Side-chain variants of a minibinder against tubulin-specific chaperone A

Target, tubulin-specific chaperone A: MDLKRQVKVKTGVVKRLRKELAMYEQEKIQNDKRVEDMKASGADTYDVRQAERVADESAMMIPDCKVRFEAAIVDLQNLTDAEKENEEINGTEEFKLALEALEG

Starting minibinder, 92 residues: SDEKLEEALEKRPKYTAIFDDILDNGFNKALAKFLPSAGEIRKAKSKLSKALTELEEAILKLSEEEIEKKLDKIAEEIEKYIDKAKEIIAKQ

Modelled complex:
């Protein structure tokens, strides 16, 4: 197994899941605000209820994504910690990008 | 073989770029205009994310006997979910 490939792939997982989690969290904020705005403007009860259902559904995406993201962080961190003194890897661009991805 | 692994690695950035475009543009447009579509886009994103994880895991295990069939199947699922997301966005 090529260590550079492992580092590159696991880095991509962390970056992808971080972006996904941020998007779900932003979606929840936007959906909650939309419900508040609709209530304040006196929107139709059916429309408010539909917006509330969407907000609830968006919030449900966050716990699963968090678990997967945190697992990806631990996995990449274990790899970089194990190889931090390996001079064949620790000076590579792939290793640098992995450390950057862990910092967020 | 190394050729299958290299093919998978080359496909991953392409799918990620399409996925990022869908995240940045499609979701915000759906949220603003069609609240029911936001739920469908969200489900498609979740399934695509899981398919991408399976591809990533397969790349790390390509020395195993059935990996070529598994890789082709995963790539097929990824394309299916990308197409689904584009279709949902196009209906807005």
């Amino acid at each position: 197994m090529d260590l550079k490939r492992q580092v590159k792939v696991k880095t991509g997982v962390v970056k992808r899941l971080r972006k996904e989690l941020a998007m779900y969290e932003q979606e929840k904020i936007q959906n909650d605000k939309r419900v508040e705005d609709m209530k304040a403007s006196g929107a139709d009860t059916y429309d408010v209820r539909q917006a509330e259902r969407v907000a609830d559904e968006s919030a449900m995406m966050i716990p699963d994504c968090k678990v997967r993201f945190e697992a990806a962080i631990v996995d990449l961190q274990n790899l970089t910690d194990a190889e931090k003194e390996n001079e064949e890897i620790n000076g590579t661009e792939e290793f640098k990008l992995a450390l950057e991805a862990l910092e967020g | 073989s190394d050729e299958k692994l290299e093919e998978a690695l080359e496909k991953r950035p392409k799918y990620t770029a399409i996925f990022d475009d869908i995240l940045d543009n499609g979701f915000n447009k759906a949220l603003a205009k069609f609240l029911p579509s936001a739920g469908e886009i969200r489900k498609a994103k979740s399934k695509l994310s899981k398919a991408l994880t399976e591809l990533e895991e397969a790349i790390l295990k390509l020395s195993e006997e059935e990996i070529e069939k598994k890789l082709d199947k995963i790539a097929e699922e990824i394309e299916k979910y990308i197409d689904k997301a584009k279709e949902i966005i196009a209906k807005q």

The site was almost entirely helical. One stretch of the target ran from Met1, in a loop, past Val9, Gly12 and Val13 to Met23, and carried the charged Arg5, Arg16, Lys19 and Glu20. Another supplied Val54, Glu57, Met61 and Arg68. Nothing was measured in a laboratory: all structures and outcomes were computed. Each design was built on and compared with the current lead, initially the starting binder, which had no reliable placement on the target.

When the binder underwent Glu6Asp + Arg12Trp, its complex was predicted to form far more readily. The binder now took a defined position, in which Asp6, on its first helix, formed a salt bridge with target Arg5, and Trp12, on the same helix, lay against target Val9 and Gly12. Glycine has no side chain and plausibly left room for a broad ring, whereas arginine would have brought positive charge to an already basic helix. Neither edit was tested alone, and both passed into the current lead.

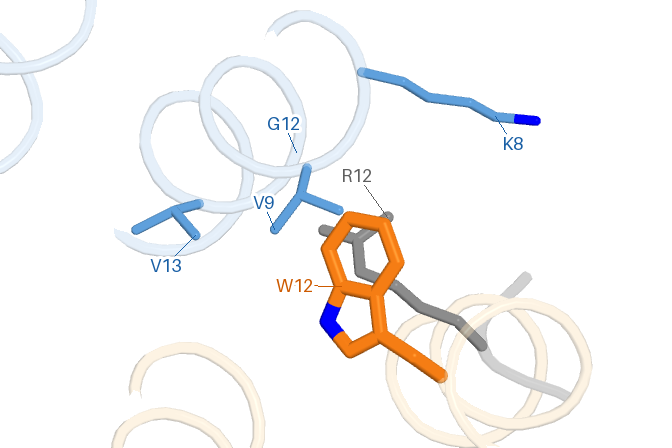
Arg12Trp, with the old side chain in gray, the new one in orange, and target Lys8, Val9, Gly12 and Val13 in blue. Here and below, any dashes link polar atoms that lie close in one sampled model; the text counts only contacts that most of the models share.

Swapped into the current lead, Phe19Trp left predicted binding about the same. Both rings rested against target Arg16 and Glu20, so this first-helix position appeared to accept a larger aromatic group without profiting from it. The lead kept Phe19.

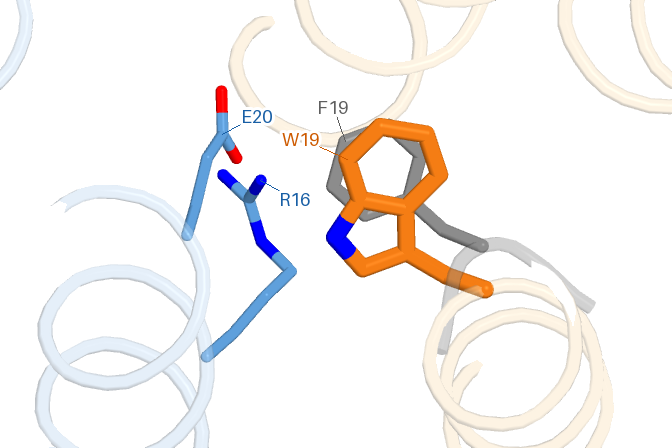
Phe19Trp beside target Arg16 and Glu20.

The Leu5Trp + Asp20Tyr design was modelled as a much weaker binder and was dropped. Trp5 retained the contact with target Met1 and added Arg5. Where Asp20 had only grazed target Lys19, Tyr20 lay against Lys19 and Arg16 and hydrogen-bonded to the latter's backbone. However, binder Leu9, Phe19 and Leu23 lost touch with target Met1, Arg16 and Lys19, respectively, suggesting that added bulk disturbed the seating of the first helix.

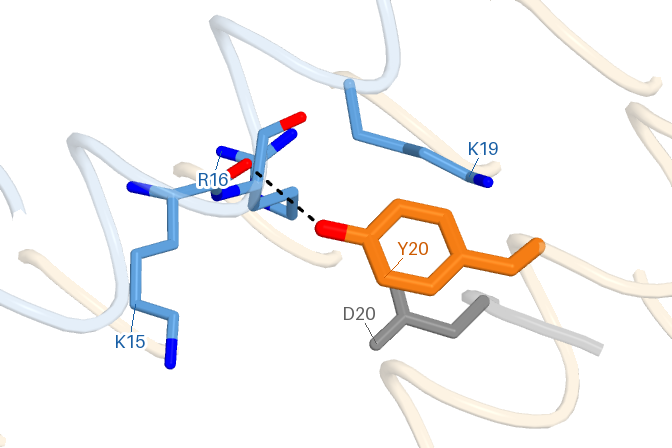
Asp20Tyr with target Lys15, Arg16 and Lys19.

Phe19Asn + Ala38Ser rendered the binder far less sticky toward the target in the prediction, and neither edit was kept. Asn19 traded the ring's packing for a hydrogen bond to target Glu20. On the third helix, Ser38 did not sustain alanine's contact with target Val54, while binder Leu5 and Leu9 parted from target Met1. The new polar bond probably could not repay the lost nonpolar contact.

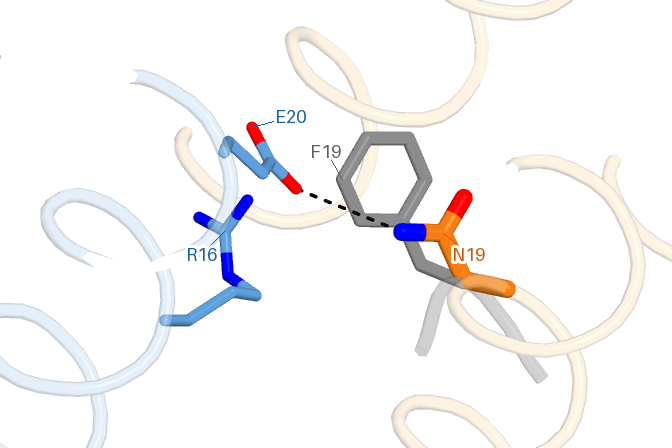
Phe19Asn next to target Arg16 and Glu20.

Owing to Phe19Lys + Thr53Asp, the predicted complex weakened sharply and had no dependable arrangement, so the lead stood. Thr53, on the third helix, had hydrogen-bonded to target Arg16 and Arg68, and Phe19 had covered target Arg16 and Glu20. Either loss could have been responsible, even though each new charge had a potential partner nearby.

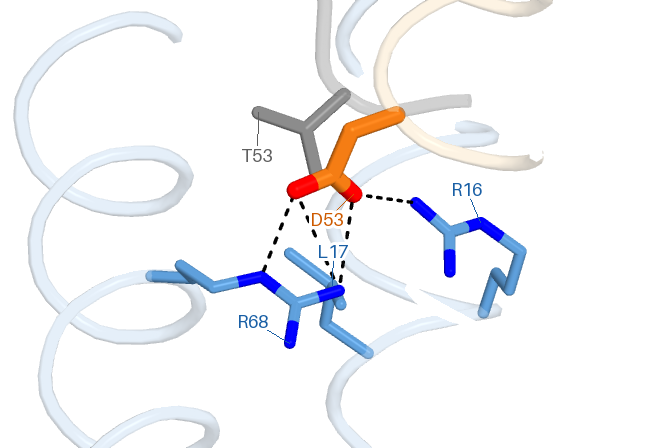
Thr53Asp among target Arg16, Leu17 and Arg68.

With Leu5Lys + Pro36Gly, the complex was expected to form much less readily, and the design was set aside. Leu5 had touched target Met1, whereas Lys5 sat near target Arg5, where repulsion was likely. Binder Leu9 and Ile59 also left target Met1, although some contacts formed elsewhere. Binder position 36, in a loop, made no lasting target contact as either proline or glycine, but glycine may have loosened the fold.

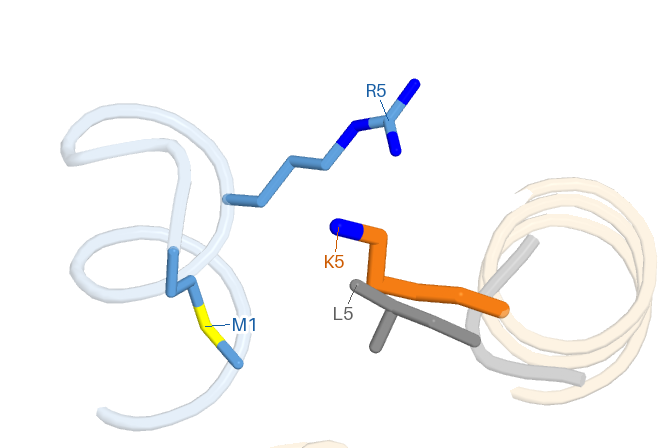
Leu5Lys near target Met1 and Arg5.

Introduced into the current lead, Glu56Ile greatly impaired computed binding and was not retained. Glu56, on the third helix, had rested against target Val13 and formed a salt bridge with target Arg16. With isoleucine there, the binder could no longer be placed reliably. A branched hydrocarbon might suit the valine but cannot pair with the arginine, which suggested that the charge mattered.

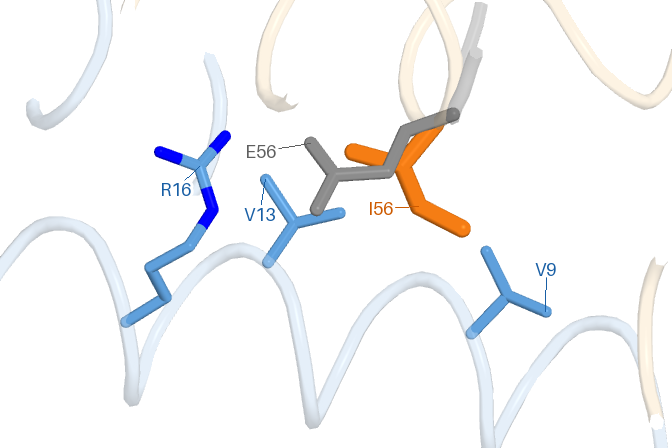
Glu56Ile, laid onto the earlier design's pose, with target Val9, Val13 and Arg16.

The Leu5Ile + Ser46Asn design, modelled with the target, seemed no different as a binder, and the lead was unchanged. Ile5 lost leucine's contact with target Met1. On the third helix, Asn46 stayed against target Met61 and added a hydrogen bond to target Tyr24, while binder Arg42 lost its own contact with that methionine. These gains and losses may have cancelled.

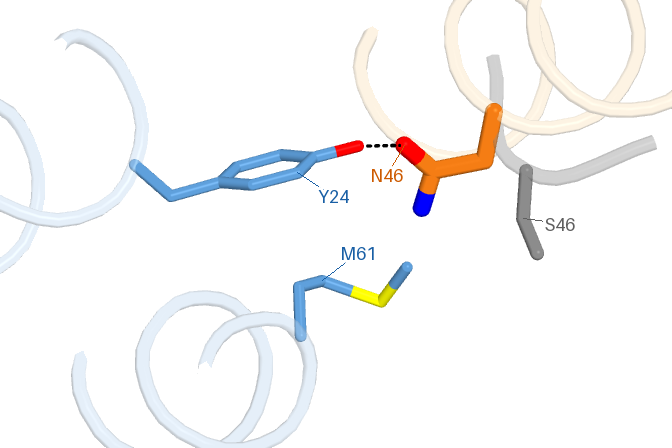
Ser46Asn beside target Tyr24 and Met61.

Glu56Trp was predicted to make the binder much less sticky and was discarded. Trp56 lay against target Gly12 and Val13 and hydrogen-bonded to the glycine's backbone, but gave up the salt bridge to target Arg16. The binder shifted, and although its Asp20 now paired with that arginine, its Trp12 came away from target Val9 and Gly12. The new ring apparently competed for the patch that Trp12 had occupied.

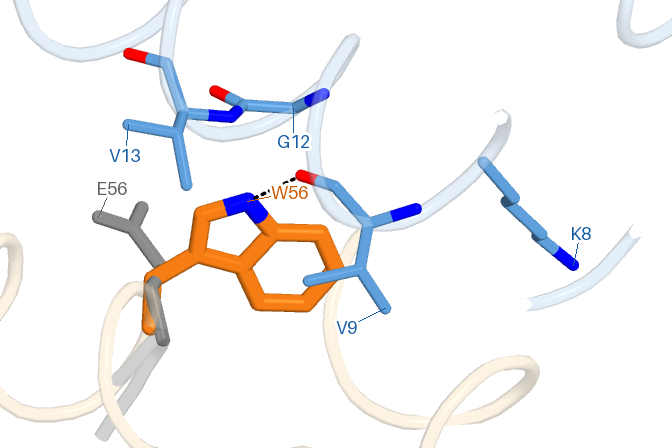
Glu56Trp, with the old binder laid onto the new pose, near target Lys8, Val9, Gly12 and Val13.

As a result of Glu56Asp + Leu60Phe, the modelled complex weakened greatly and lost its defined arrangement, so neither edit was adopted. Aspartate kept the charge but, being one carbon shorter, may have failed to reach target Arg16 and Val13 as glutamate had. Leu60, a turn further along the third helix, had fitted against target Val9 and Lys10, where a rigid ring could equally have been at fault.

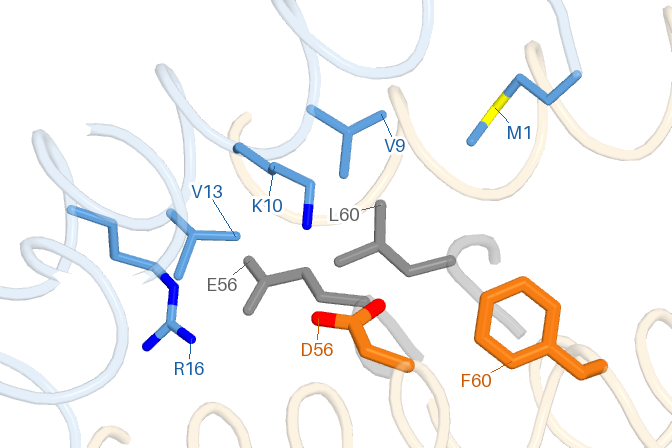
Glu56Asp + Leu60Phe, laid onto the earlier design's pose, with target Met1, Val9, Lys10, Val13 and Arg16.

When the binder underwent Asp6Glu + Phe19Arg, the complex was predicted to form far less readily, and the lead stood. No trustworthy placement emerged. The longer acid may have upset the salt bridge between binder Asp6 and target Arg5, while Arg19 replaced a ring with a positive charge near target Arg16. All three non-aromatic replacements of Phe19 had fared badly, though each came with a second edit.

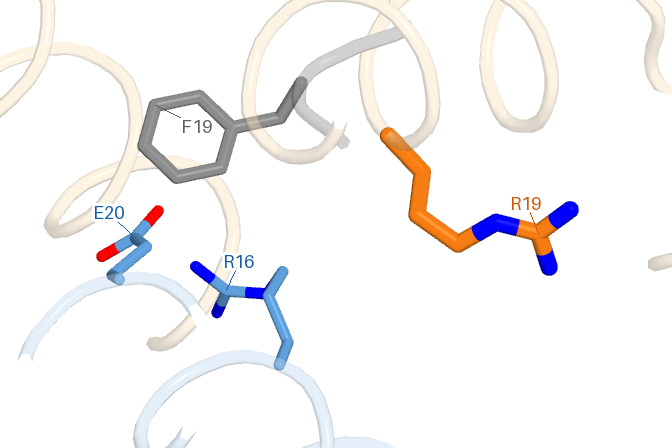
Phe19Arg beside target Arg16 and Glu20.

Swapped into the current lead, Thr53Glu did not appreciably alter predicted binding and was not carried forward. Glu53 exchanged threonine's hydrogen bonds to target Arg16 and Arg68 for a salt bridge with Arg68, and packing elsewhere was both gained and lost. An acid was therefore tolerated here, so negative charge alone was unlikely to explain the earlier result with Phe19Lys + Thr53Asp.

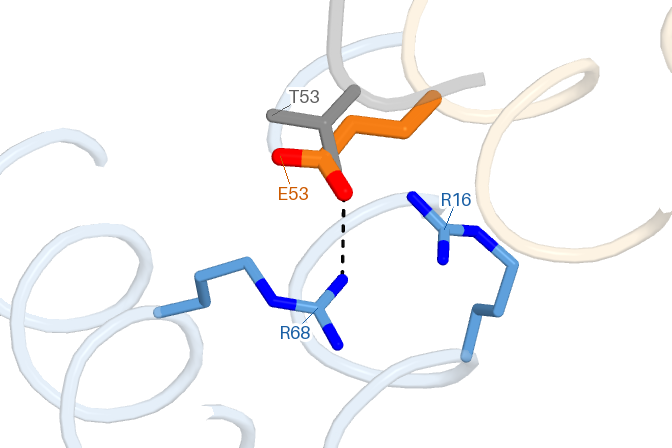
Thr53Glu with target Arg16 and Arg68.

The Leu23Asn design was modelled as a stronger binder and became the current lead. Leu23, on the first helix, had lain against target Lys19 and Glu20, whereas Asn23 met target Met23. Binder Trp12 also reached target Val13 and binder Asp20 settled against target Lys19, although binder Phe19 left target Arg16. A small polar amide may have suited these charged surroundings better than leucine, but the contacts gave no clear cause.

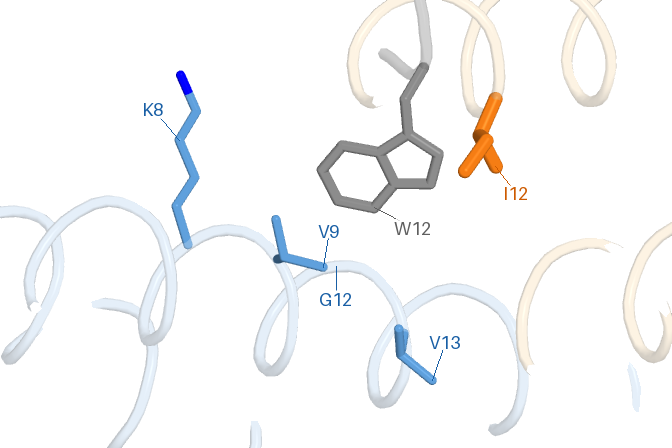
Leu23Asn among target Lys19, Glu20 and Met23.

Phe19Trp + Asp24Tyr rendered the binder stickier in the prediction, and both edits entered the current lead. Trp19 covered target Arg16 and Glu20, where Phe19 had been touching only the glutamate. Further along the first helix, Tyr24 gave up aspartate's salt bridge to target Lys19, instead hydrogen-bonding to that residue's backbone and lying across it and target Met23. Binder Leu35 and Ala38 gained contact with target Val54, while a few first-helix contacts lapsed. The earlier neutral result for Phe19Trp pointed toward the tyrosine, but it predated Asn23, so a share for the tryptophan could not be excluded.

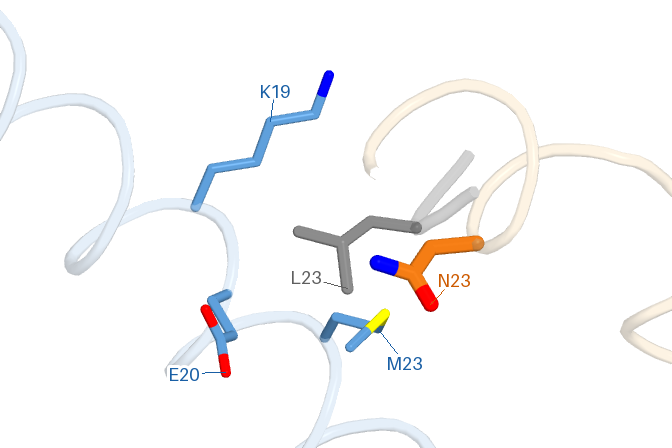
Phe19Trp + Asp24Tyr is described above, while this view shows the preceding Leu23Asn edit with target Lys19, Glu20 and Met23.



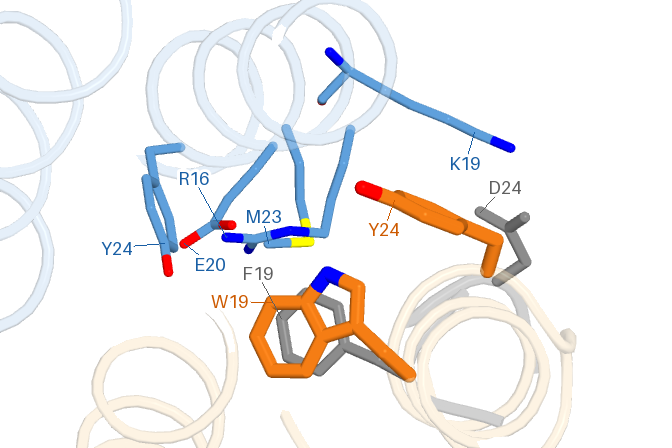
Phe19Trp + Asp24Tyr with target Arg16, Lys19, Glu20, Met23 and Tyr24.

Owing to Trp12Arg + Asn23Ile, the computed complex weakened sharply and no longer had a reliable geometry, so the design was dropped. The edits removed the ring from target Val9 and Gly12 and the amide from beside target Met23. Trp12Ile + Ala38Ile, tried just before Leu23Asn and also dropped, had likewise given far weaker predicted binding and no defined placement, after removing the same ring and enlarging the residue facing target Val54. Both results were consistent with a need for tryptophan at binder position 12, although neither isolated it.

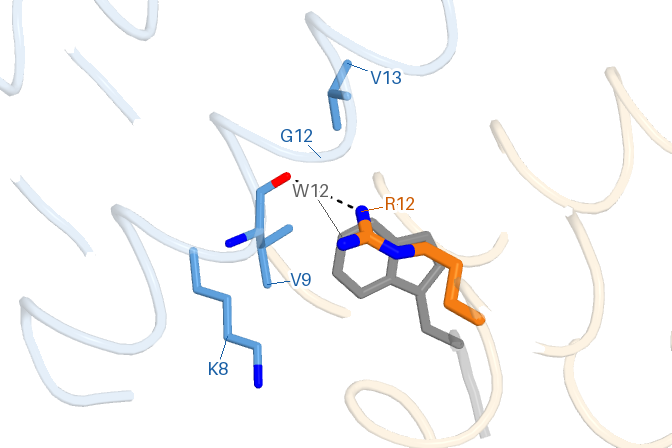
Trp12Arg near target Lys8, Val9, Gly12 and Val13.

The best design overall carried Glu6Asp + Arg12Trp + Phe19Trp + Leu23Asn + Asp24Tyr. It had a confidently modelled interface and was predicted to bind far better than the starting binder.

Final minibinder: SDEKLDEALEKWPKYTAIWDDINYNGFNKALAKFLPSAGEIRKAKSKLSKALTELEEAILKLSEEEIEKKLDKIAEEIEKYIDKAKEIIAKQ

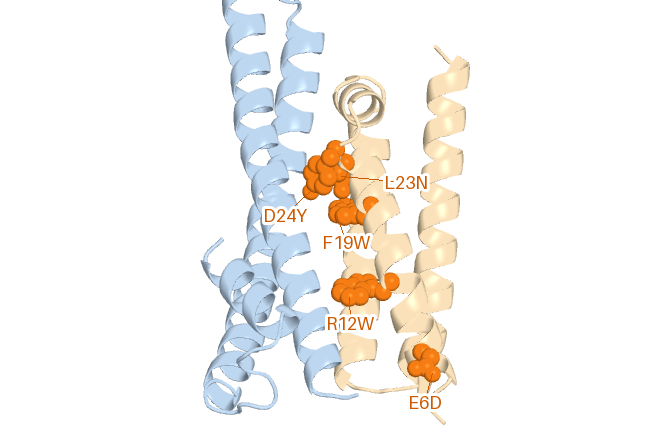
The whole final complex, with the target in pale blue, the binder in pale orange, and the side chains that differ from the start as orange spheres.

The predictions favored an interface carried by the binder's first and third helices. On the first, they favored a short acid at position 6 facing target Arg5, tryptophan at 12 over target Val9 and Gly12, and an aromatic ring at 19 across target Arg16 and Glu20, with asparagine at 23 and tyrosine at 24 toward target Met23. On the third, the clearest preference was glutamate at 56, paired with target Arg16, while position 53 accepted threonine or glutamate opposite target Arg68. The predictions disfavored hydrophobic replacements for binder Glu56. On the less certain evidence of paired edits, they also disfavored removing the rings at 12 or 19, putting positive charge near target Arg5 or Arg16, and adding bulk at binder positions 5, 20, 38 or 60.